The target was phosphatidylserine decarboxylase from Pseudomonadota.

Target sequence: MFNLIQNFLSDLLQRIVIKVSLIEINAIKNLLIRAFMKNYKIEIDDYPRKSHLDYKHFNDFFTREIDPSKRPIDDNHNSLISPVDGKIVEFGKIEEGRLFQIKGMHYKLYGLLDGNETLTQNYENGSYISIYLAPYNYHRVHAPIKGDLKLANMVPGEMYRVDQNALSNIENLYIKNQRLITEFNGSLSDCIMIMVAARNVASMTHKEINQNYEKGDEIGRFNLGSTVVVLLPNDVQAEWDHHVSIEKDVKMGEKIAQLSKIK

Starting minibinder sequence: DEEEREKEAADIVKVIEAFIDQFENGKPKKKYTKVGQFSALFDKDEKTIYFRDEKKGKSLELKFEGPEDVFDVIFAIVFFVLNN

Predicted structure:
């Protein structure tokens, strides 16, 4: 009963967000963008378009492009970069298919991967990092490694918030929420990147599969508050960069780990 | 009429800006803020926004939990006005 009511309210809210975010009436879209910019500290110098007047509607602003010179891509062939701007939630080893949602609360890889036994087996003792994107962050998602985008599978689900309060109070949050599971096949390492939708996400997009992408190429976008989880397989060791720690901010393109094959 | 839609949008903007100001400054008022055909009352204690379109005789009541819900409220009000 409660799940059905909550799903219905979430669907209605998502439809409202989509429709309002695309309104092109100048007074309305300018209100939405200006209110957002006033409420959050947007580092406007990072973006080519600096005024609310430069955007067609709120969704155009929310998914705004960033100046590439402000997000240099680490060019070490064996480095893992942050695919997004955000804040590190958790990172480390996946231990027998268990990941931390936050301290003291685990969730299972099998559920996160929507019951895919083959992927679960290949990743259940690998490594992971979870990065939260706040509403004020840059919301485009970039390739964490050079490789082929081989899989893009949308898993339906809830639209709970994924901020710190939700992480502390909702068990199996990333498993319950709608998410896009992508797999990259690179020369040193494969990786899985999961884009977890949150409340008010209008859409998640991805680039064409069976195409090769350079490290740092844009591969997707979020609309409002999201999380990205990056998974590395069993046979790859991640030596996390010394700046990687829980609650630390990261910028898209910066090195977060050095990767190597195990044996 | 384009001119009429722009005026209506400007009035919505003013009512929403008044709501945001009341929310940010923590000064609950017992009176509705009125601009044009629209009025709103922010009840901080009940965590509720009461919004009215006096011309169309329609109202909207929205609950919220905290500051992170402000944009949900703004989006819902805009949707309500422009889809009625």
């Amino acid at each position: 009963m409660f799940n059905l009511i909550q799903n219905f309210l979430s669907d209605l809210l998502q439809r409202i967000v989509i429709k309002v975010s695309l309104i092109e009436i100048n007074a309305i879209k300018n209100l939405l963008i200006r209110a957002f910019m006033k409420n959050y500290k947007i580092e406007i110098d990072d973006y080519p378009r600096k005024s609310h007047l430069d955007y067609k509607h709120f969704n155009d602003f929310f998914t705004r492009e960033i100046d590439p010179s402000k997000r240099p891509i680490d060019d070490n062939h064996n480095s893992l970069i942050s695919p997004v701007d955000g804040k590190i939630v958790e990172f480390g080893k996946i231990e027998e298919g268990r990941l931390f949602q936050i301290k003291g609360m685990h969730y299972k890889l099998y559920g996160l991967l929507d019951g895919n036994e083959t992927l679960t087996q290949n990743y259940e003792n690998g490594s992971y990092i979870s990065i939260y994107l706040a509403p004020y962050n840059y919301h485009r998602v970039h390739a964490p490694i050079k490789g082929d985008l081989k899989l893009a599978n949308m898993v339906p689900g809830e639209m709970y918030r994924v901020d710190q309060n939700a992480l502390s109070n909702i068990e199996n949050l990333y498993i319950k929420n709608q998410r896009l599971i992508t797999e990259f096949n690179g020369s040193l390492s494969d990786c899985i990147m999961i884009m977890v939708a949150a409340r008010n996400v209008a859409s998640m997009t991805h680039k064409e599969i069976n195409q090769n992408y350079e490290k740092g190429d844009e591969i997707g976008r979020f609309n409002l508050g999201s999380t990205v989880v990056v998974l590395l397989p069993n046979d790859v060791q991640a030596e996390w960069d010394h700046h990687v720690s829980i609650e630390k901010d990261v910028k898209m393109g910066e090195k977060i780990a050095q990767l190597s094959k195990i044996k | 009429d384009e001119e009429e839609r722009e005026k209506e949008a400007a009035d919505i903007v003013k009512v929403i800006e008044a709501f945001i100001d009341q929310f940010e400054n923590g000064k609950p008022k017992k009176k509705y803020t009125k601009v044009g055909q629209f009025s709103a009352l922010f009840d901080k204690d009940e965590k509720t926004i009461y919004f009215r379109d006096e011309k169309k005789g329609k109202s909207l009541e929205l609950k919220f939990e905290g500051p992170e819900d402000v944009f949900d409220v703004i989006f819902a009000i805009v949707f309500f006005v422009l889809n009625n």

All structures and effects on binding were computational predictions, not measurements.

## Mutant 1

The combination of D72M, F79M and N83A in binder helix 2 was predicted to be deleterious. In the parent, initially the starting design, D72 formed salt bridges with target R161 and R199 and a hydrogen bond with N200. Binder F79 lay against target I16, K19 and V20, whereas N83 had no persistent partner. The mutant could not be placed reliably, possibly in part because methionine cannot replace the carboxylate's polar interactions.

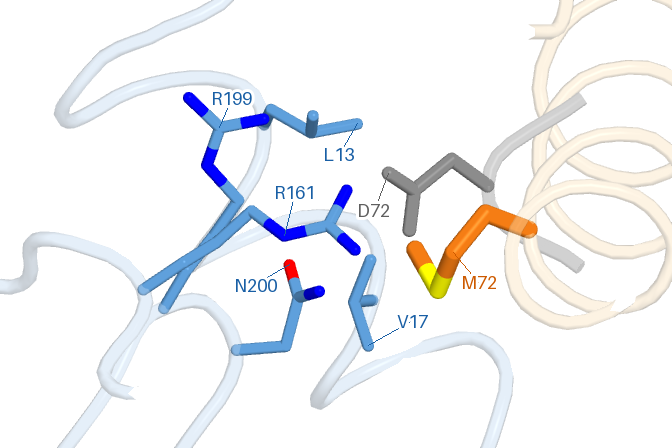
D72M (old side chain gray, new orange) with target L13, V17, R161, R199 and N200 (blue). Only one of the repeated predictions is pictured each time, with dashes for its possible hydrogen bonds; only those that persist from model to model count as bonds in the text.

## Mutant 2

E68Q with F79V was predicted to be neutral and was not retained. Binder position 68 lost its backbone hydrogen bond with target R161, and the smaller V79 kept target I16 and V20 but not K19. The binder shifted: its F75 left target S21 and F58, while its E24 paired with target K38, so gains may have offset losses.

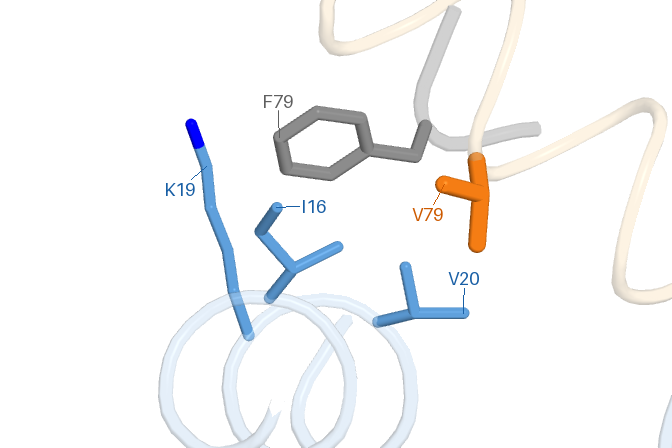
F79V with target I16, K19 and V20.

## Mutant 3

In helix 1, V13I with E24F was computed to be unfavorable. Binder V13 had rested on target L31, and E24 had grazed target N39. Both replacements added bulk, but no dependable complex emerged to show whether crowding was responsible.

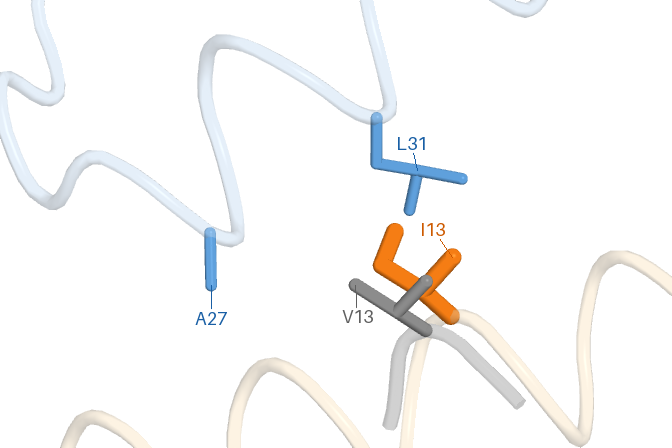
V13I, overlaid on the parent's pose, with target A27 and L31.

## Mutant 4

E68W, F71W, F75V and F79L were jointly predicted to be deleterious. The parent's F71 contacted target A35, F36, N39 and Y40, and its F75 sat among target V17, V20, S21, L32 and F58. Valine would probably underfill the latter, largely hydrophobic site, although the mutant's placement was too uncertain to confirm this.

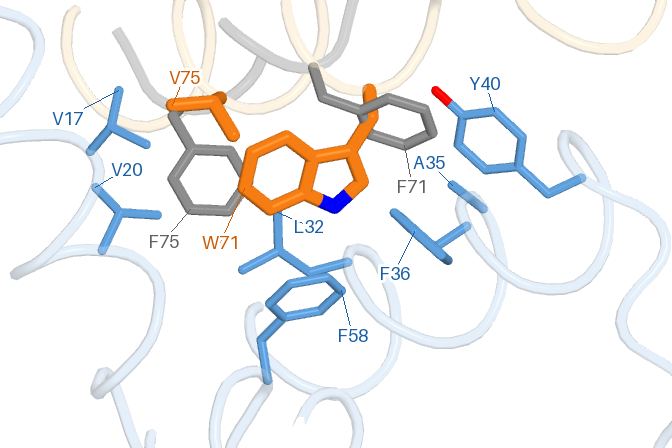
F71W and F75V with target V17, V20, L32, A35, F36, Y40 and F58.

## Mutant 5

An unfavorable effect was computed for F75V with F79M. The mutations removed neighboring aromatic rings that had covered target V20 and its surroundings, and no well-defined binding mode remained. Since F79V had been tolerated in mutant 2, position 75 was the likelier cause, though it was not isolated.

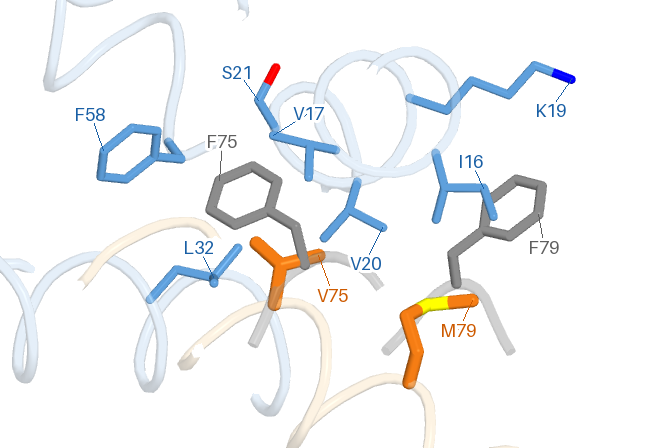
F75V and F79M with target I16, V17, K19, V20, S21, L32 and F58.

## Mutant 6

Together, E17G, D69P, F71Y and F79I were predicted to be deleterious. D69P removed the charge that had paired with target R161, and F71Y added a hydroxyl to a ring beside target F36. Glycine and proline can also destabilize helices, but the modelled complex was too uncertain to separate these explanations.

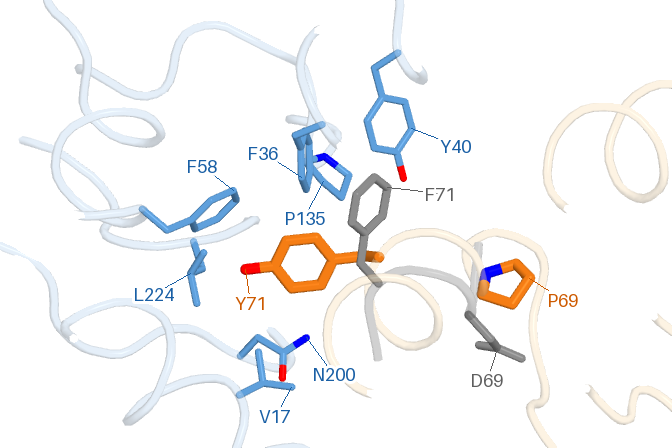
F71Y and D69P with target V17, F36, Y40, F58, P135, N200 and L224.

## Mutant 7

The prediction for A76K with N83M was neutral, leaving the parent in place. Binder M83 reached target I23, while K76 only brushed target L13, much as alanine had brushed I16. Binder E24 gained a salt bridge to target K38, and D72 lost its bridge to target R161. The extra nonpolar contact brought no evident net advantage.

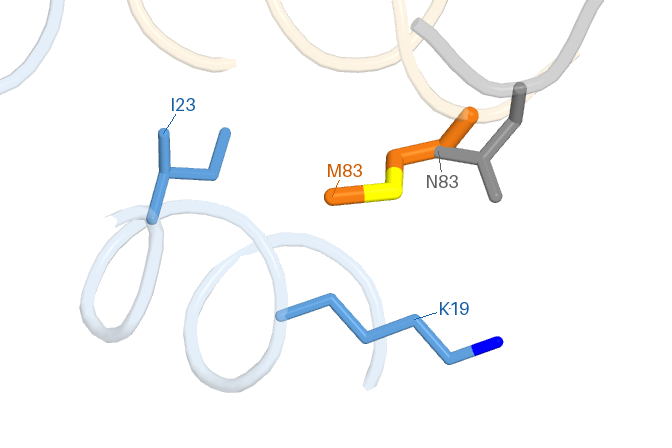
N83M with target K19 and I23.

## Mutant 8

E68G, D69N, I74L and F75S, all in helix 2, were computed to be unfavorable. They removed acidic residues beside target R161 and put a small polar side chain where phenylalanine had met target V20, L32 and F58. Either loss could have contributed, as could the change at position 74; no trustworthy pose was obtained.

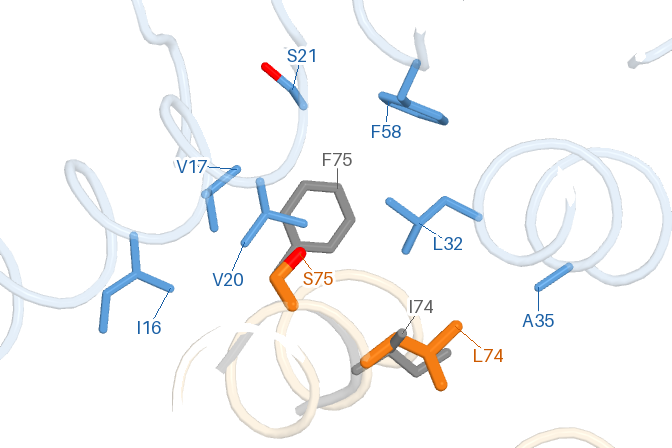
F75S and I74L with target I16, V17, V20, S21, L32, A35 and F58.

## Mutant 9

The set A9L, I20F, D72Y and F75A was predicted to be deleterious. It enlarged binder A9, which had lain against target I28, and eliminated the D72 charge and the F75 ring. The binder's position was unresolved, so crowding, lost charge pairing and lost packing all remained plausible.

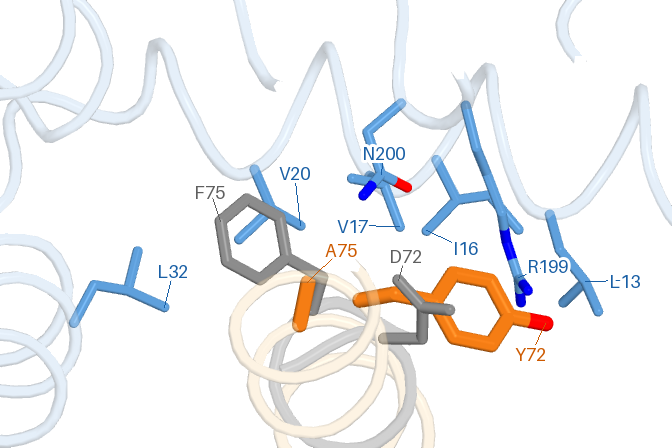
F75A and D72Y with target L13, I16, V17, V20, L32, R199 and N200.

## Mutant 10

V78I with L82F, late in helix 2, was predicted to be strongly beneficial, and this mutant became the parent. Binder I78 kept valine's contacts with target V20 and I28 and extended to L32. Binder F82 retained target I28 while exchanging I23 for I25. Elsewhere, binder V13 reached target I28, and E24 paired with target K38. The larger side chains probably filled the hydrophobic surface more completely, although their contributions were not separated.

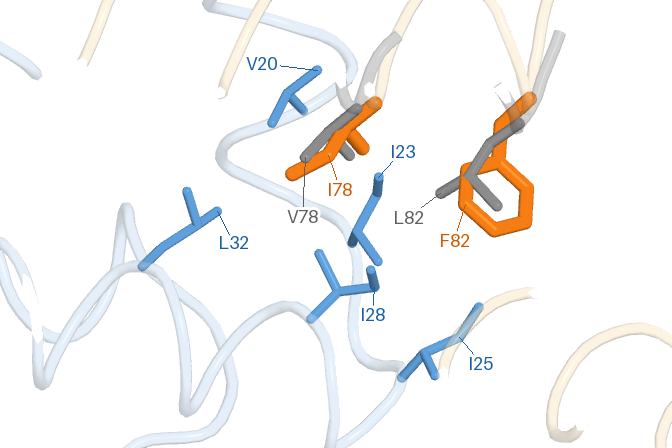
V78I and L82F with target V20, I23, I25, I28 and L32.

## Mutant 11

V13A, E24D and F71M were computed to be favorable and were carried forward. Binder A13 kept target A27 and L31 but released I28, D24 preserved the salt bridge to target K38, and M71 kept target A35 and F36 without N39. Binder E17 settled against target L31, suggesting that smaller or more flexible side chains eased the fit. The predicted gain came even though D72 lost its salt bridges to target R161 and R199.

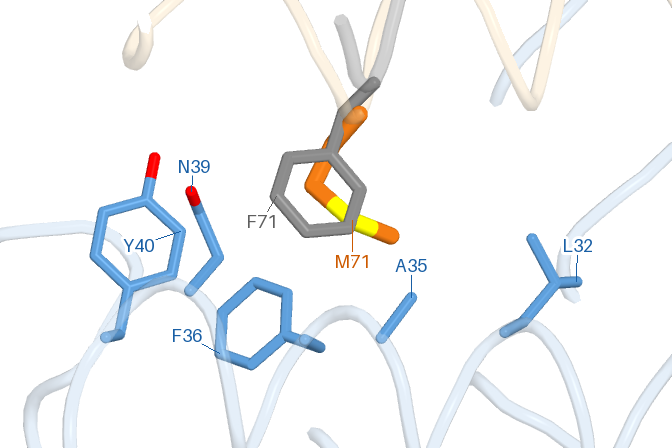
F71M with target L32, A35, F36, N39 and Y40.

## Mutant 12

Combining K63Y, F64H and the reversion I78V was predicted to be deleterious. Valine no longer reached target L32, consistent with a role for isoleucine's extra carbon, and salt bridges regained with target R161 did not compensate. Binder positions 63 and 64, in strand 4, made no lasting target contact before or after, but an effect on the fold could not be excluded.

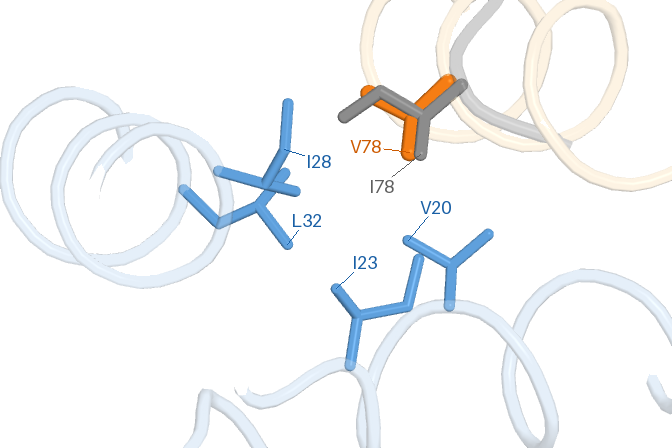
I78V with target V20, I23, I28 and L32.

## Mutant 13

E6D with I20Q in helix 1 was predicted to be neutral, and the parent was kept. Where isoleucine had only skimmed the target, Q20 lay against target A35 and K38 and hydrogen-bonded to the A35 backbone. Binder D6 grazed target I25, and its neighbor R5 packed there. The cost of desolvating glutamine may have cancelled the added contacts.

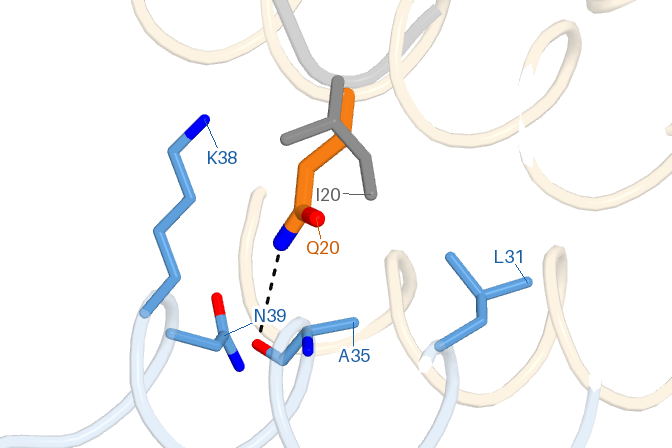
I20Q with target L31, A35, K38 and N39.

## Mutant 14

A favorable effect was computed for E6D, D45E, A76M and F79Y, all of which entered the parent. Binder M76 reached target L13, beyond alanine's range, and Y79 maintained the packing against target I16, K19 and V20. Binder R5 again met target I25, and D69 and D72 regained salt bridges to target R161; loop position 45 still had no stable partner. Wider hydrophobic coverage may have helped, but no single mutation could be credited.

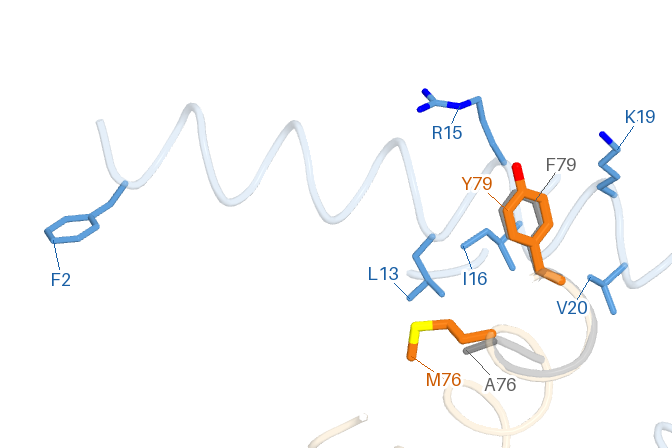
F79Y and A76M with target F2, L13, R15, I16, K19 and V20.

## Mutant 15

D24N, E68S, F75T and Y79N were predicted to be strongly deleterious. Binder T75 contacted target I16, V17 and V20 but fell short of S21, L32 and F58, and N79 retained only target I16. Uncharged N24 lost the salt bridge to target K38. Short polar residues appeared unable to cover the surface that the aromatic rings had occupied.

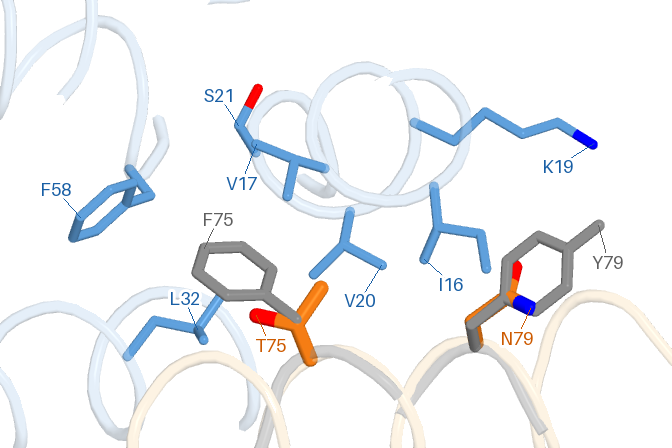
F75T and Y79N with target I16, V17, K19, V20, S21, L32 and F58.

## Mutant 16

The mutant carrying A9E, I20M and D69Q was computed to be unfavorable. Binder position 9 switched from target I28 to I25, placing a charge beside a hydrophobic residue, and positions 69 and 72 lost their salt bridges to target R161. These changes probably outweighed the firmer contact of M20 with target A35.

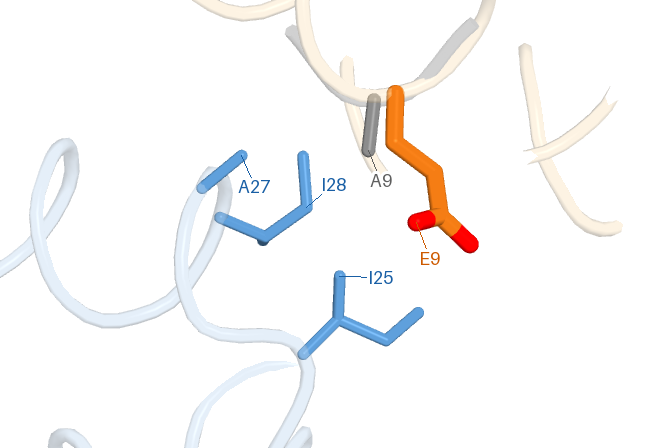
A9E with target I25, A27 and I28.

## Mutant 17

For A9L, E68S, M71A and I74L, the computed effect was strongly unfavorable. M71A truncated a side chain that had covered target A35 and F36, and A9L added bulk beside target I28; binder E68 and I74 had made only marginal contacts. A cavity combined with crowding was plausible, but the binder could not be positioned with confidence.

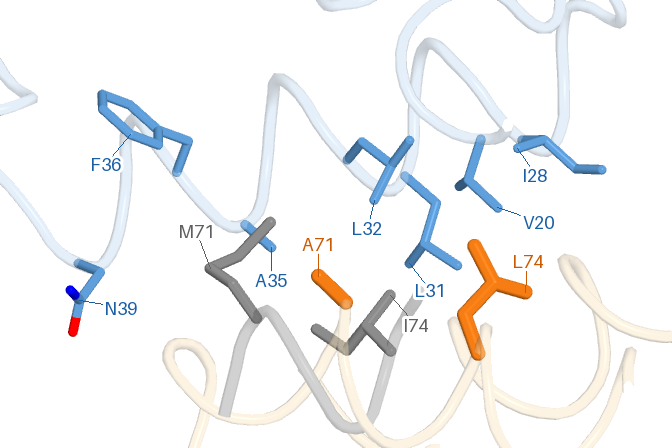
M71A and I74L with target V20, I28, L31, L32, A35, F36 and N39.

## Final design and target preferences

Mutant 14 was the best design, with a confidently modelled interface and a large predicted improvement over the start. It carried E6D, V13A, E24D, D45E, F71M, A76M, V78I, F79Y and L82F.

Final sequence: DEEERDKEAADIAKVIEAFIDQFDNGKPKKKYTKVGQFSALFDKEEKTIYFRDEKKGKSLELKFEGPEDVMDVIFMIIYFVFNN

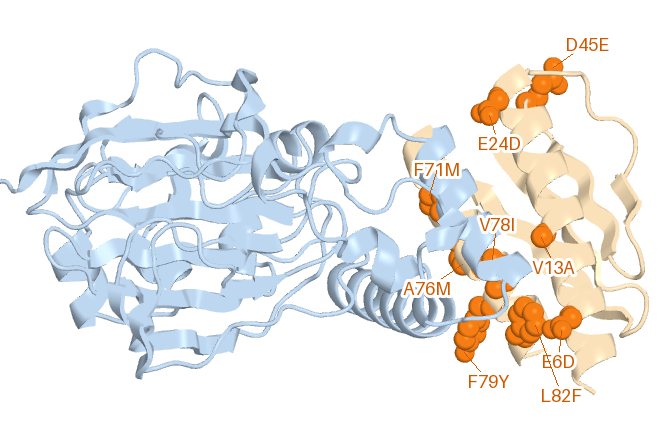
The final complex, with the target pale blue, the binder pale orange and side chains differing from the start as orange spheres.

The predictions favored a broad hydrophobic face on binder helix 2, centered on F75 against target V17, V20, L32 and F58. Around it, the preferred combinations placed I78 against target L32, F82 against target I25 and I28, M76 against target L13, and M71 against target A35 and F36. Position 79 accepted phenylalanine or tyrosine over target I16, K19 and V20, and valine in one neutral pairing.

On helix 1, the predictions favored alanine at positions 9 and 13, beside target I28 and L31. Acidic binder residues complemented the target's basic side chains: E17 with R34, D24 with K38, D69 with R161, and D72 with R161 and R199. Individual salt bridges, however, came and went without consistently tracking the outcome.

The predictions disfavored combinations that put small or polar residues at binder position 75, shortened 78, reduced 71 to alanine, enlarged 9, removed the charge at 69 or 72, or introduced glycine or proline into the helices. Every mutant carried several mutations, so these positional preferences remained inferences.